# Antibody Fv variants against ribosomal protein eS17

The target is small ribosomal subunit protein eS17 from the TACK group: MGKIRPRYIKRAAEELISLYGDKASKDFEANKELVNAVAKVPSKRIRNKIAGYVTHVVRMESEEASEEAPRLEEVEE

Starting Fv, with each chain numbered sequentially: VH: QVQLVQSGAEVKKPGASVKVSCKASGYTFRKRPMHWVRQAPGQGLEWMGYISPYFGIAKYNEKFRGKATMTSDTSASTAYMELSSLRSDDTAVYYCARGGNSEISFAYWGQGTTVTVSS VL: DIVMTQSPSTLSASVGDRVTITCKASQDILNFLAWYQQKPGKAPKLLISDASKLASGVPSRFSGSGSGTEFTLTISSLQPDDFATYFCQQTLQLPFTFGQGTKLEIK

This is the structural model for those sequences.
Amino acid sequence: MGKIRPRYIKRAAEELISLYGDKASKDFEANKELVNAVAKVPSKRIRNKIAGYVTHVVRMESEEASEEAPRLEEVEE
Amino acid sequence: QVQLVQSGAEVKKPGASVKVSCKASGYTFRKRPMHWVRQAPGQGLEWMGYISPYFGIAKYNEKFRGKATMTSDTSASTAYMELSSLRSDDTAVYYCARGGNSEISFAYWGQGTTVTVSS
Amino acid sequence: DIVMTQSPSTLSASVGDRVTITCKASQDILNFLAWYQQKPGKAPKLLISDASKLASGVPSRFSGSGSGTEFTLTISSLQPDDFATYFCQQTLQLPFTFGQGTKLEIK
């Protein structure tokens, strides 16, 4: 298998977040350790990509939570 | 404190379906997957699958694909498992379970729902 | 699927005894193993996570050890409350399979 597709990284990250919930954080280094502990991945490069996507999802969720009122205003437009 | 409260016992005939509920409290329901585990009378535990309310994803043990359908209602903090085309060998106690804060291991369990399928 | 095999299936012991229950995985599961206790009519209770990490509120007479494919649960001095059925579970990959159980009975 040549390069790992973004969908594989996304699916692996989503499964990891689903299973480990609140362990995922906004801290990339902490998420790398999480992936190392709970997933068997082929390489450090793939591990880092999964951790990056986990970090991205957690940061997006955190921003959505802090901006919930502005999002509701957008929906009411 | 995390609490999982399941719907009551069901007695069904072969061919029917049943929908078991698991109402969660004491944590952010959307952020944690809910697992389902079955135990046939006098038998061991079998992991059936999980539902992730956050991603809208269900993952099944292949043994139960087509038999079980796992869903959730985030507004009600409730997970559901529907069993279709019931057979007598579906008679079991069905548990919902949630992992601990940092691991998959099931720190929290519902009280169990007995489903009896009698011919 | 990863097959988890427990031994013994039934164990008879007396209060105060030291007992050991073994769980073997069909492939390397690192330390991704949990132990549960179950009494009749009750939901399982988590005892040990990550092979050796004692769950909150579990007495220190319970301990877990092992990694890779072989794991043990040890109860250092049996109490009356410890007569139950014990299950291991691998938590490395889906499906998260359980061992068949070990029934610990009073001698």
């Amino acid at each position: 298998m040549g390069k790992i597709r973004p969908r594989y990284i996304k699916r692996a990250a989503e499964e990891l977040i689903s299973l480990y919930g609140d362990k995922a954080s906004k801290d990339f280094e902490a998420n790398k350790e999480l992936v190392n502990a709970v997933a068997k991945v082929p390489s450090k490069r793939i591990r880092n990509k999964i951790a990056g996507y986990v970090t991205h999802v957690v940061r997006m969720e955190s921003e959505e939570a802090s901006e919930e009122a502005p999002r509701l205003e957008e929906v009411e437009e | 404190q995390v609490q999982l409260v399941q719907s009551g016992a069901e007695v069904k005939k072969p061919g029917a379906s049943v929908k078991v509920s698991c109402k969660a409290s004491g944590y952010t329901f959307r952020k944690r997957p809910m697992h389902w585990v079955r135990q046939a009378p006098g038998q061991g535990l079998e992991w059936m699958g999980y539902i992730s309310p956050y991603f809208g994803i269900a993952k099944y043990n292949e043994k139960f694909r087509g038999k079980a359908t796992m869903t959730s209602d985030t507004s009600a903090s409730t997970a559901y498992m529907e069993l279709s085309s019931l057979r007598s060998d579906d008679t079991a106690v069905y548990y919902c379970a949630r992992g601990g804060n940092s691991e998959i291991s099931f720190a929290y369990w519902g009280q169990g729902t007995t489903v009896t399928v009698s011919s | 699927d990863i097959v988890m095999t427990q031994s013994p299936s039934t164990l008879s012991a007396s209060v105060g005894d030291r007992v050991t229950i073994t769980c073997k995985a069909s492939q390397d599961i690192l330390n991704f193993l949990a132990w549960y206790q179950q009494k009749p009519g009750k939901a399982p209770k988590l005892l040990i996570s990550d092979a050796s990490k004692l769950a909150s509120g579990v007495p220190s007479r319970f301990s877990g050890s092992g990694s890779g494919t072989e794991f043990t649960l040890t109860i250092s001095s049996l109490q009356p409350d410890d007569f139950a059925t014990y299950f291991c579970q691998q938590t490395l990959q889906l499906p998260f399979t359980f061992g068949q159980g070990t029934k610990l009975e009073i001698k």

All structures and outcomes here come from computational prediction rather than measurement, so real binding may differ.

## Heavy Phe55→Leu/Asn101→Phe

With heavy Phe55→Leu/Asn101→Phe, predicted binding is essentially unchanged from the starting design, which remains the baseline. In CDR-H2, Phe55 rests against target Glu14 and Ile17, whereas leucine meets Glu14 and Glu15. Position 101, in CDR-H3, has no steady contact either way. The pose shifts, and heavy Tyr50 gains a hydrogen bond to target Glu15 while heavy Ser52 loses one to target Ser18, so gains and losses may cancel.

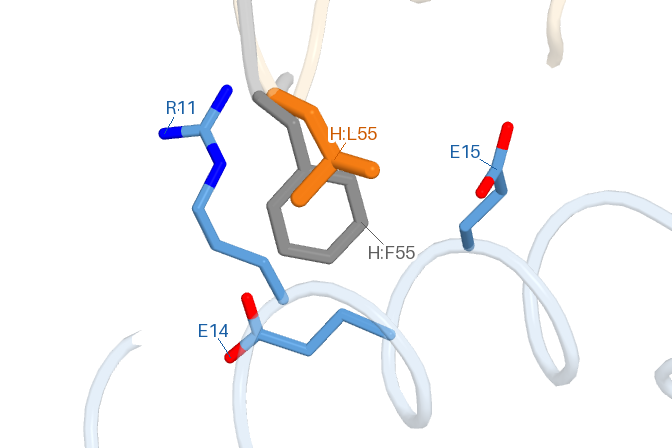
Heavy Phe55→Leu near target Arg11, Glu14 and Glu15, with the old side chain gray, the new one orange and target residues blue. Here and below, any dashes link polar atoms that lie close in one sampled model; only those that persist from model to model count as bonds in the text.

## Heavy Tyr50→Gly/Ser52→Arg

Heavy Tyr50→Gly/Ser52→Arg reduces predicted binding, and the mutant cannot be placed reliably on the target. In the baseline's CDR-H2, Tyr50 covers target Ser18 and Leu19, and heavy Ser52 hydrogen-bonds to that serine. Glycine removes the ring and arginine may crowd a site suited to a small polar group, but either could be responsible.

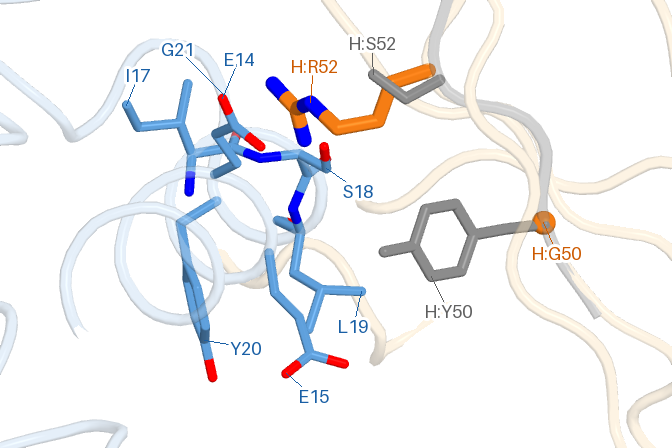
Heavy Tyr50→Gly/Ser52→Arg overlaid on the baseline pose, around target Ser18 and Leu19.

## Heavy Lys31→Arg/light Phe32→Gln

Predicted binding holds about level with heavy Lys31→Arg/light Phe32→Gln. In CDR-H1, arginine turns a marginal contact with target Glu61 into a salt bridge. In CDR-L1, glutamine gives up the ring's packing against target Ala37 and Val38 and only brushes Tyr20 and Ala37. The salt bridge, along with new contact between light Leu92 and target Lys40, may offset that loss.

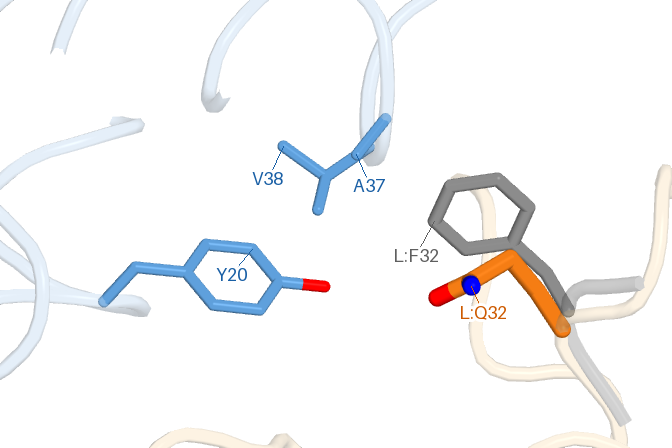
Light Phe32→Gln beside target Tyr20, Ala37 and Val38.

## Heavy Tyr50→Leu

Heavy Tyr50→Leu makes little difference to predicted binding. Leucine keeps the tyrosine's hydrophobic contact with target Leu19 but lets go of Ser18. In the shifted pose, heavy Ser102 adds a backbone hydrogen bond with target Asp22. An aromatic ring therefore seems dispensable here when a nonpolar side chain remains.

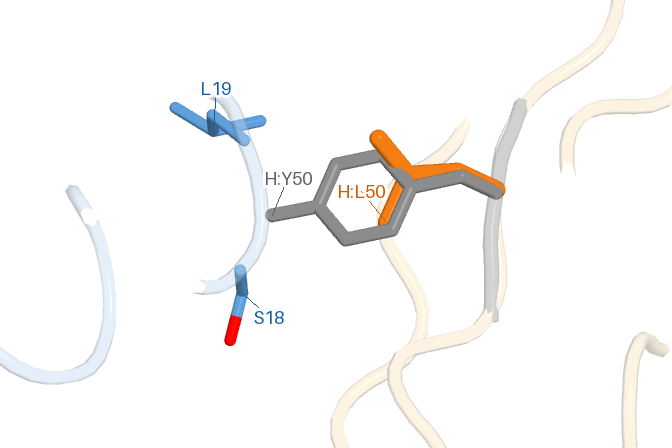
Heavy Tyr50→Leu with target Ser18 and Leu19.

## Heavy Arg32→Gln/Pro33→Gly

The CDR-H1 mutant heavy Arg32→Gln/Pro33→Gly leaves predicted binding much the same. Glutamine drops a faint contact with target Asp22, and glycine only skims target Ser18, where proline sat closely. Heavy Ile57 picks up target Glu14, perhaps compensating. The starting design is still the baseline.

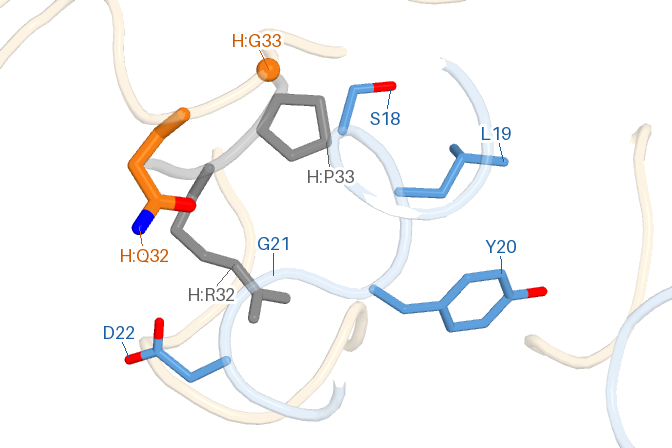
Heavy Arg32→Gln/Pro33→Gly alongside target Ser18 through Asp22.

## Heavy Gly56→Asp/light Thr91→Ser

Heavy Gly56→Asp/light Thr91→Ser improves predicted binding, and both replacements enter the baseline. In CDR-L3, threonine hardly reaches target Tyr20, while the smaller serine forms a backbone hydrogen bond with it. In CDR-H2, glycine has no steady contact and aspartate just grazes target Arg11.

The pose also shifts, taking heavy Pro33 off target Ser18 and laying heavy Ile57 against target Arg11, Glu14 and Glu15. This reseating may contribute, but neither replacement can be credited alone.

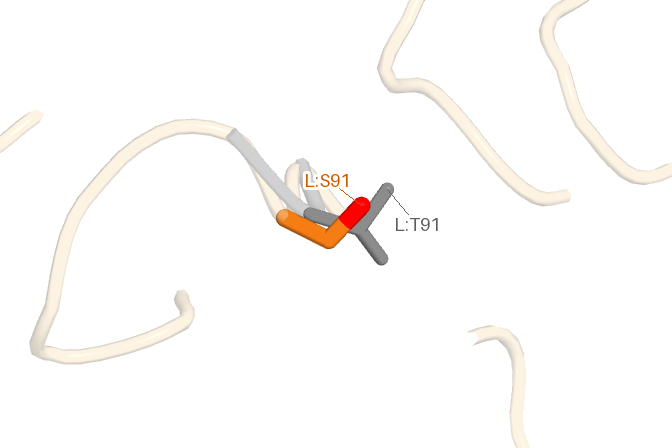
Light Thr91→Ser, with the previous binder superimposed on the new pose.

## Heavy Gly26→His/light Phe32→Met

Predicted binding is reduced for heavy Gly26→His/light Phe32→Met. Heavy position 26, in CDR-H1, has no steady contact in either form. Light Phe32 now lies against target Tyr20, Lys23 and Val38, and methionine loses the lysine. As the pose moves, heavy Ile57 also leaves target Arg11 and Glu15. A flexible chain may fill this site less well than a flat ring, though the histidine could matter indirectly.

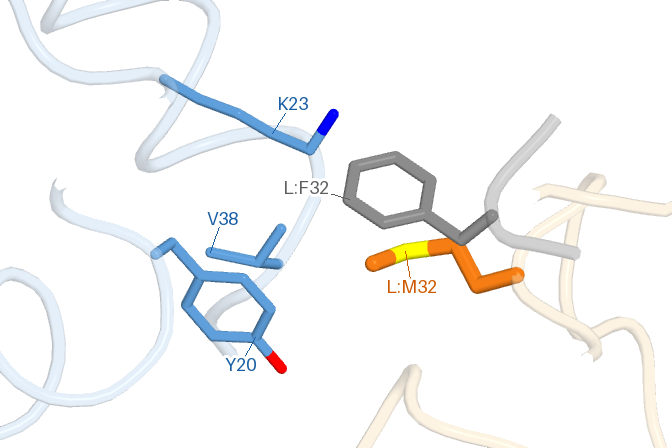
Light Phe32→Met among target Tyr20, Lys23 and Val38.

## Heavy Ile57→Leu/light Ser91→Asp

Combining heavy Ile57→Leu/light Ser91→Asp reduces predicted binding. In CDR-H2, leucine retains target Glu14 and Glu15 but loses Arg11, while the light-chain aspartate forfeits the backbone hydrogen bond with target Tyr20. New contacts elsewhere, including a backbone hydrogen bond between heavy Phe55 and target Arg11, apparently fail to compensate. The cost cannot be assigned to either replacement.

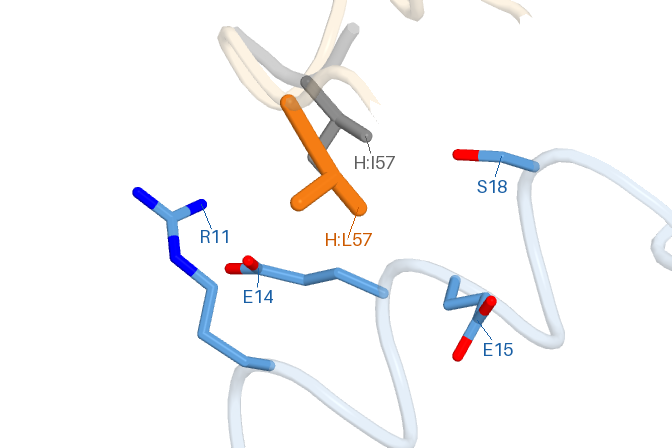
Heavy Ile57→Leu facing target Arg11, Glu14, Glu15 and Ser18.

## Heavy Ile57→Asp

Heavy Ile57→Asp greatly reduces predicted binding, leaving no trustworthy model of the complex. Isoleucine lies along target Arg11, Glu14 and Glu15, probably using the nonpolar stems of these charged side chains. Aspartate would remove that packing and put a negative charge beside the glutamates.

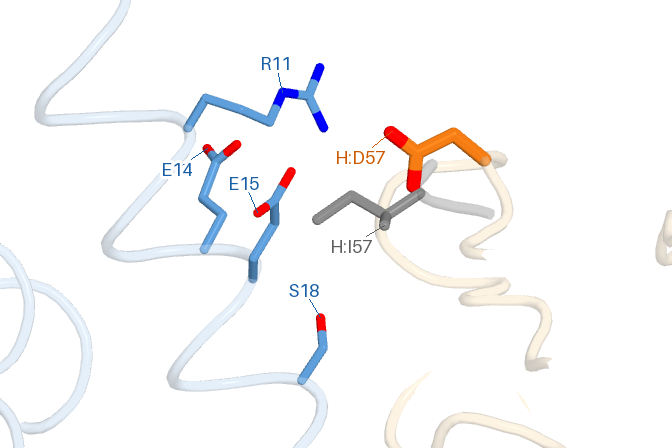
Heavy Ile57→Asp overlaid on the baseline pose, near target Arg11, Glu14, Glu15 and Ser18.

## Light Phe32→Glu

With light Phe32→Glu, predicted binding is sharply reduced and the binding mode becomes uncertain. Phenylalanine's site against target Tyr20, Lys23 and Val38 offers much nonpolar surface, where burying a carboxylate probably costs more than the lysine can repay. Mutants with neutral glutamine or methionine lose less, if anything, although each carries another replacement and glutamine is tested on the earlier baseline.

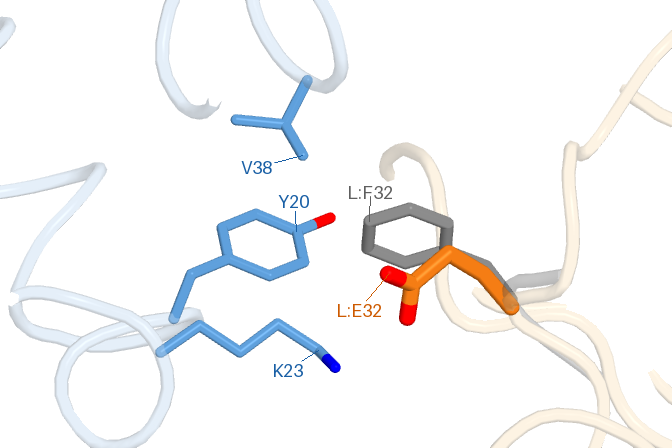
Light Phe32→Glu overlaid on the baseline pose, with target Tyr20, Lys23 and Val38.

## Heavy Asn101→Ser

Heavy Asn101→Ser leaves predicted binding effectively unchanged and is not kept. Both small polar side chains make only glancing contact with target Asp22. Together with the earlier phenylalanine mutant, this suggests that this CDR-H3 position contributes little.

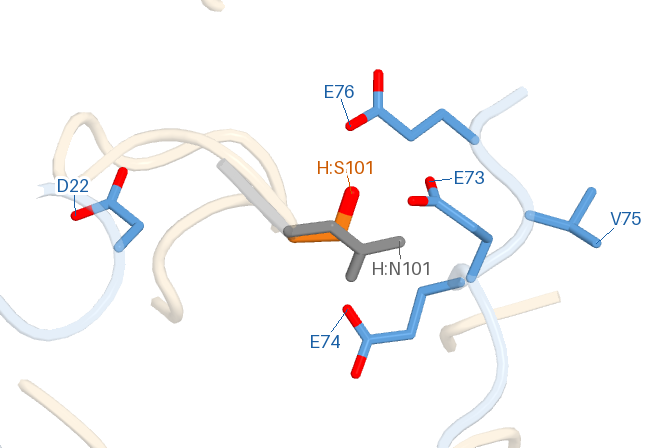
Heavy Asn101→Ser near target Asp22 and Glu73 through Glu76.

## Heavy Gly100→Asp

Predicted binding is improved by heavy Gly100→Asp, which joins the baseline. Glycine skims target Asp22, but aspartate has no steady target contact, so the effect appears indirect. Heavy Glu103 and Ile104 settle against target Leu19, while heavy Arg32 loses a salt bridge with target Asp22. Replacing a flexible glycine may favor a CDR-H3 shape that fits the leucine better.

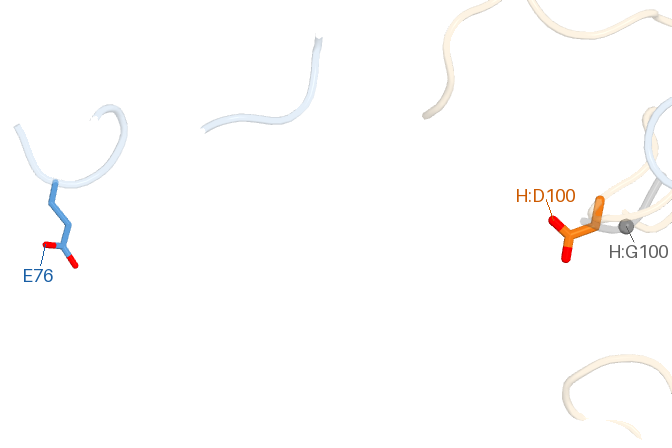
Heavy Gly100→Asp with target Glu76.

## Light Leu30→Val

Light Leu30→Val, in CDR-L1, gives reduced predicted binding. Leucine only just reaches target Ala37, and the shorter valine makes no steady contact. So small a contact loss does not readily explain the result.

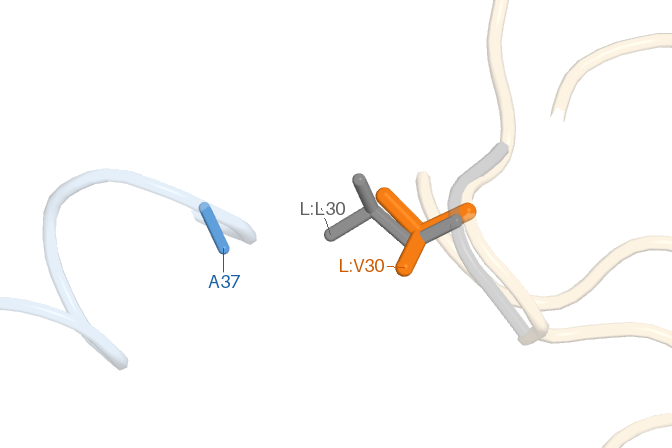
Light Leu30→Val next to target Ala37.

## Heavy Glu103→Tyr

Heavy Glu103→Tyr improves predicted binding and is carried forward. The CDR-H3 glutamate sits against target Ser18 and Leu19. Tyrosine instead spans target Leu19, Gly21 and Asp22, making a backbone hydrogen bond with the aspartate, and heavy Pro33 regains target Ser18. The ring plausibly suits the surface left open by the target's glycine, and removing a negative charge near acidic residues may also help.

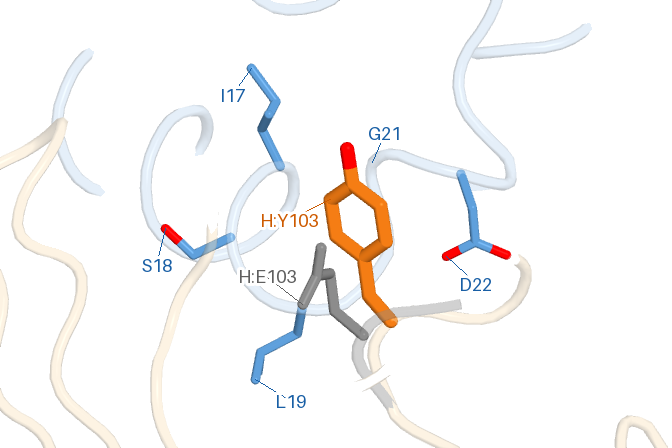
Heavy Glu103→Tyr beside target Ile17, Ser18, Leu19, Gly21 and Asp22.

## Heavy Tyr103→Ala/light Phe96→Tyr

For heavy Tyr103→Ala/light Phe96→Tyr, predicted binding is greatly reduced. Alanine loses the tyrosine's packing and hydrogen bond, merely brushing target Ser18 and Leu19. In CDR-L3, position 96 trades packing against target Leu19 for a hydrogen bond to target Tyr20. The pose shifts, and heavy Pro33 leaves target Ser18. Both replacements take cover from the target's leucine, so they may share the blame.

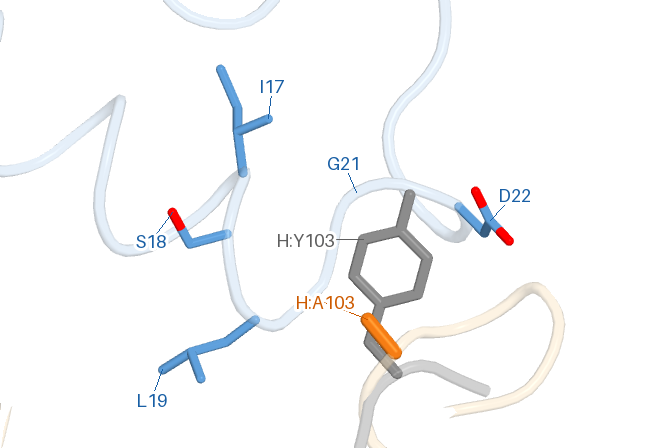
Heavy Tyr103→Ala beside target Ile17, Ser18, Leu19, Gly21 and Asp22.

## Heavy Gly56→Asp/Gly100→Asp/Glu103→Tyr/light Thr91→Ser

The best design overall carries these four replacements, and its predicted binding is much improved over the start, with a confidently modelled interface.

Final Fv: VH: QVQLVQSGAEVKKPGASVKVSCKASGYTFRKRPMHWVRQAPGQGLEWMGYISPYFDIAKYNEKFRGKATMTSDTSASTAYMELSSLRSDDTAVYYCARGDNSYISFAYWGQGTTVTVSS VL: DIVMTQSPSTLSASVGDRVTITCKASQDILNFLAWYQQKPGKAPKLLISDASKLASGVPSRFSGSGSGTEFTLTISSLQPDDFATYFCQQSLQLPFTFGQGTKLEIK

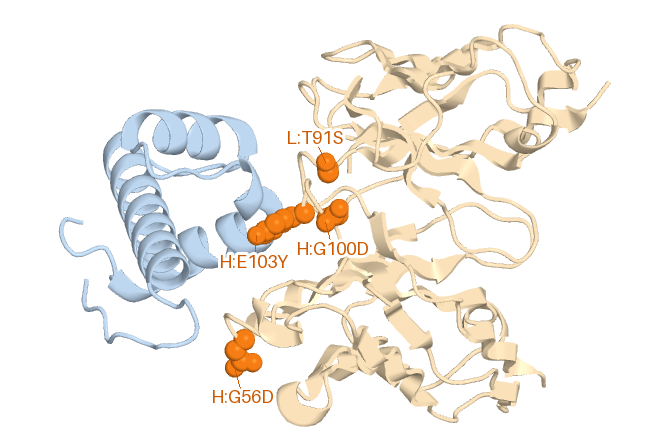
The final complex, with the target pale blue, the binder pale orange and side chains that differ from the start as orange spheres.

The predictions favor a binder that surrounds target Leu19 and Tyr20 with nonpolar side chains. Heavy Tyr50, Tyr103 and Ile104 join light Leu94 and Phe96 around the leucine, while light Phe32 covers target Tyr20, Lys23 and Val38. Aromatic rings are preferred at heavy 103 and light 32, whereas heavy 50 tolerates leucine in the starting design. Heavy 57 favors isoleucine along target Arg11, Glu14 and Glu15.

Polar contacts complete the modelled site. Small serines fit at heavy 52 and light 91, which hydrogen-bond with target Ser18 and Tyr20 respectively. Salt bridges link heavy Lys59 to target Glu15 and light Asp50 to target Lys23.

The predictions most clearly disfavor acidic residues at heavy 57 and light 32, although aspartate helps at heavy 100, where it has no steady contact. They also disfavor shortening light Leu30 to valine and, on the evidence of paired replacements only, cutting heavy 50 or 103 down to a tiny residue.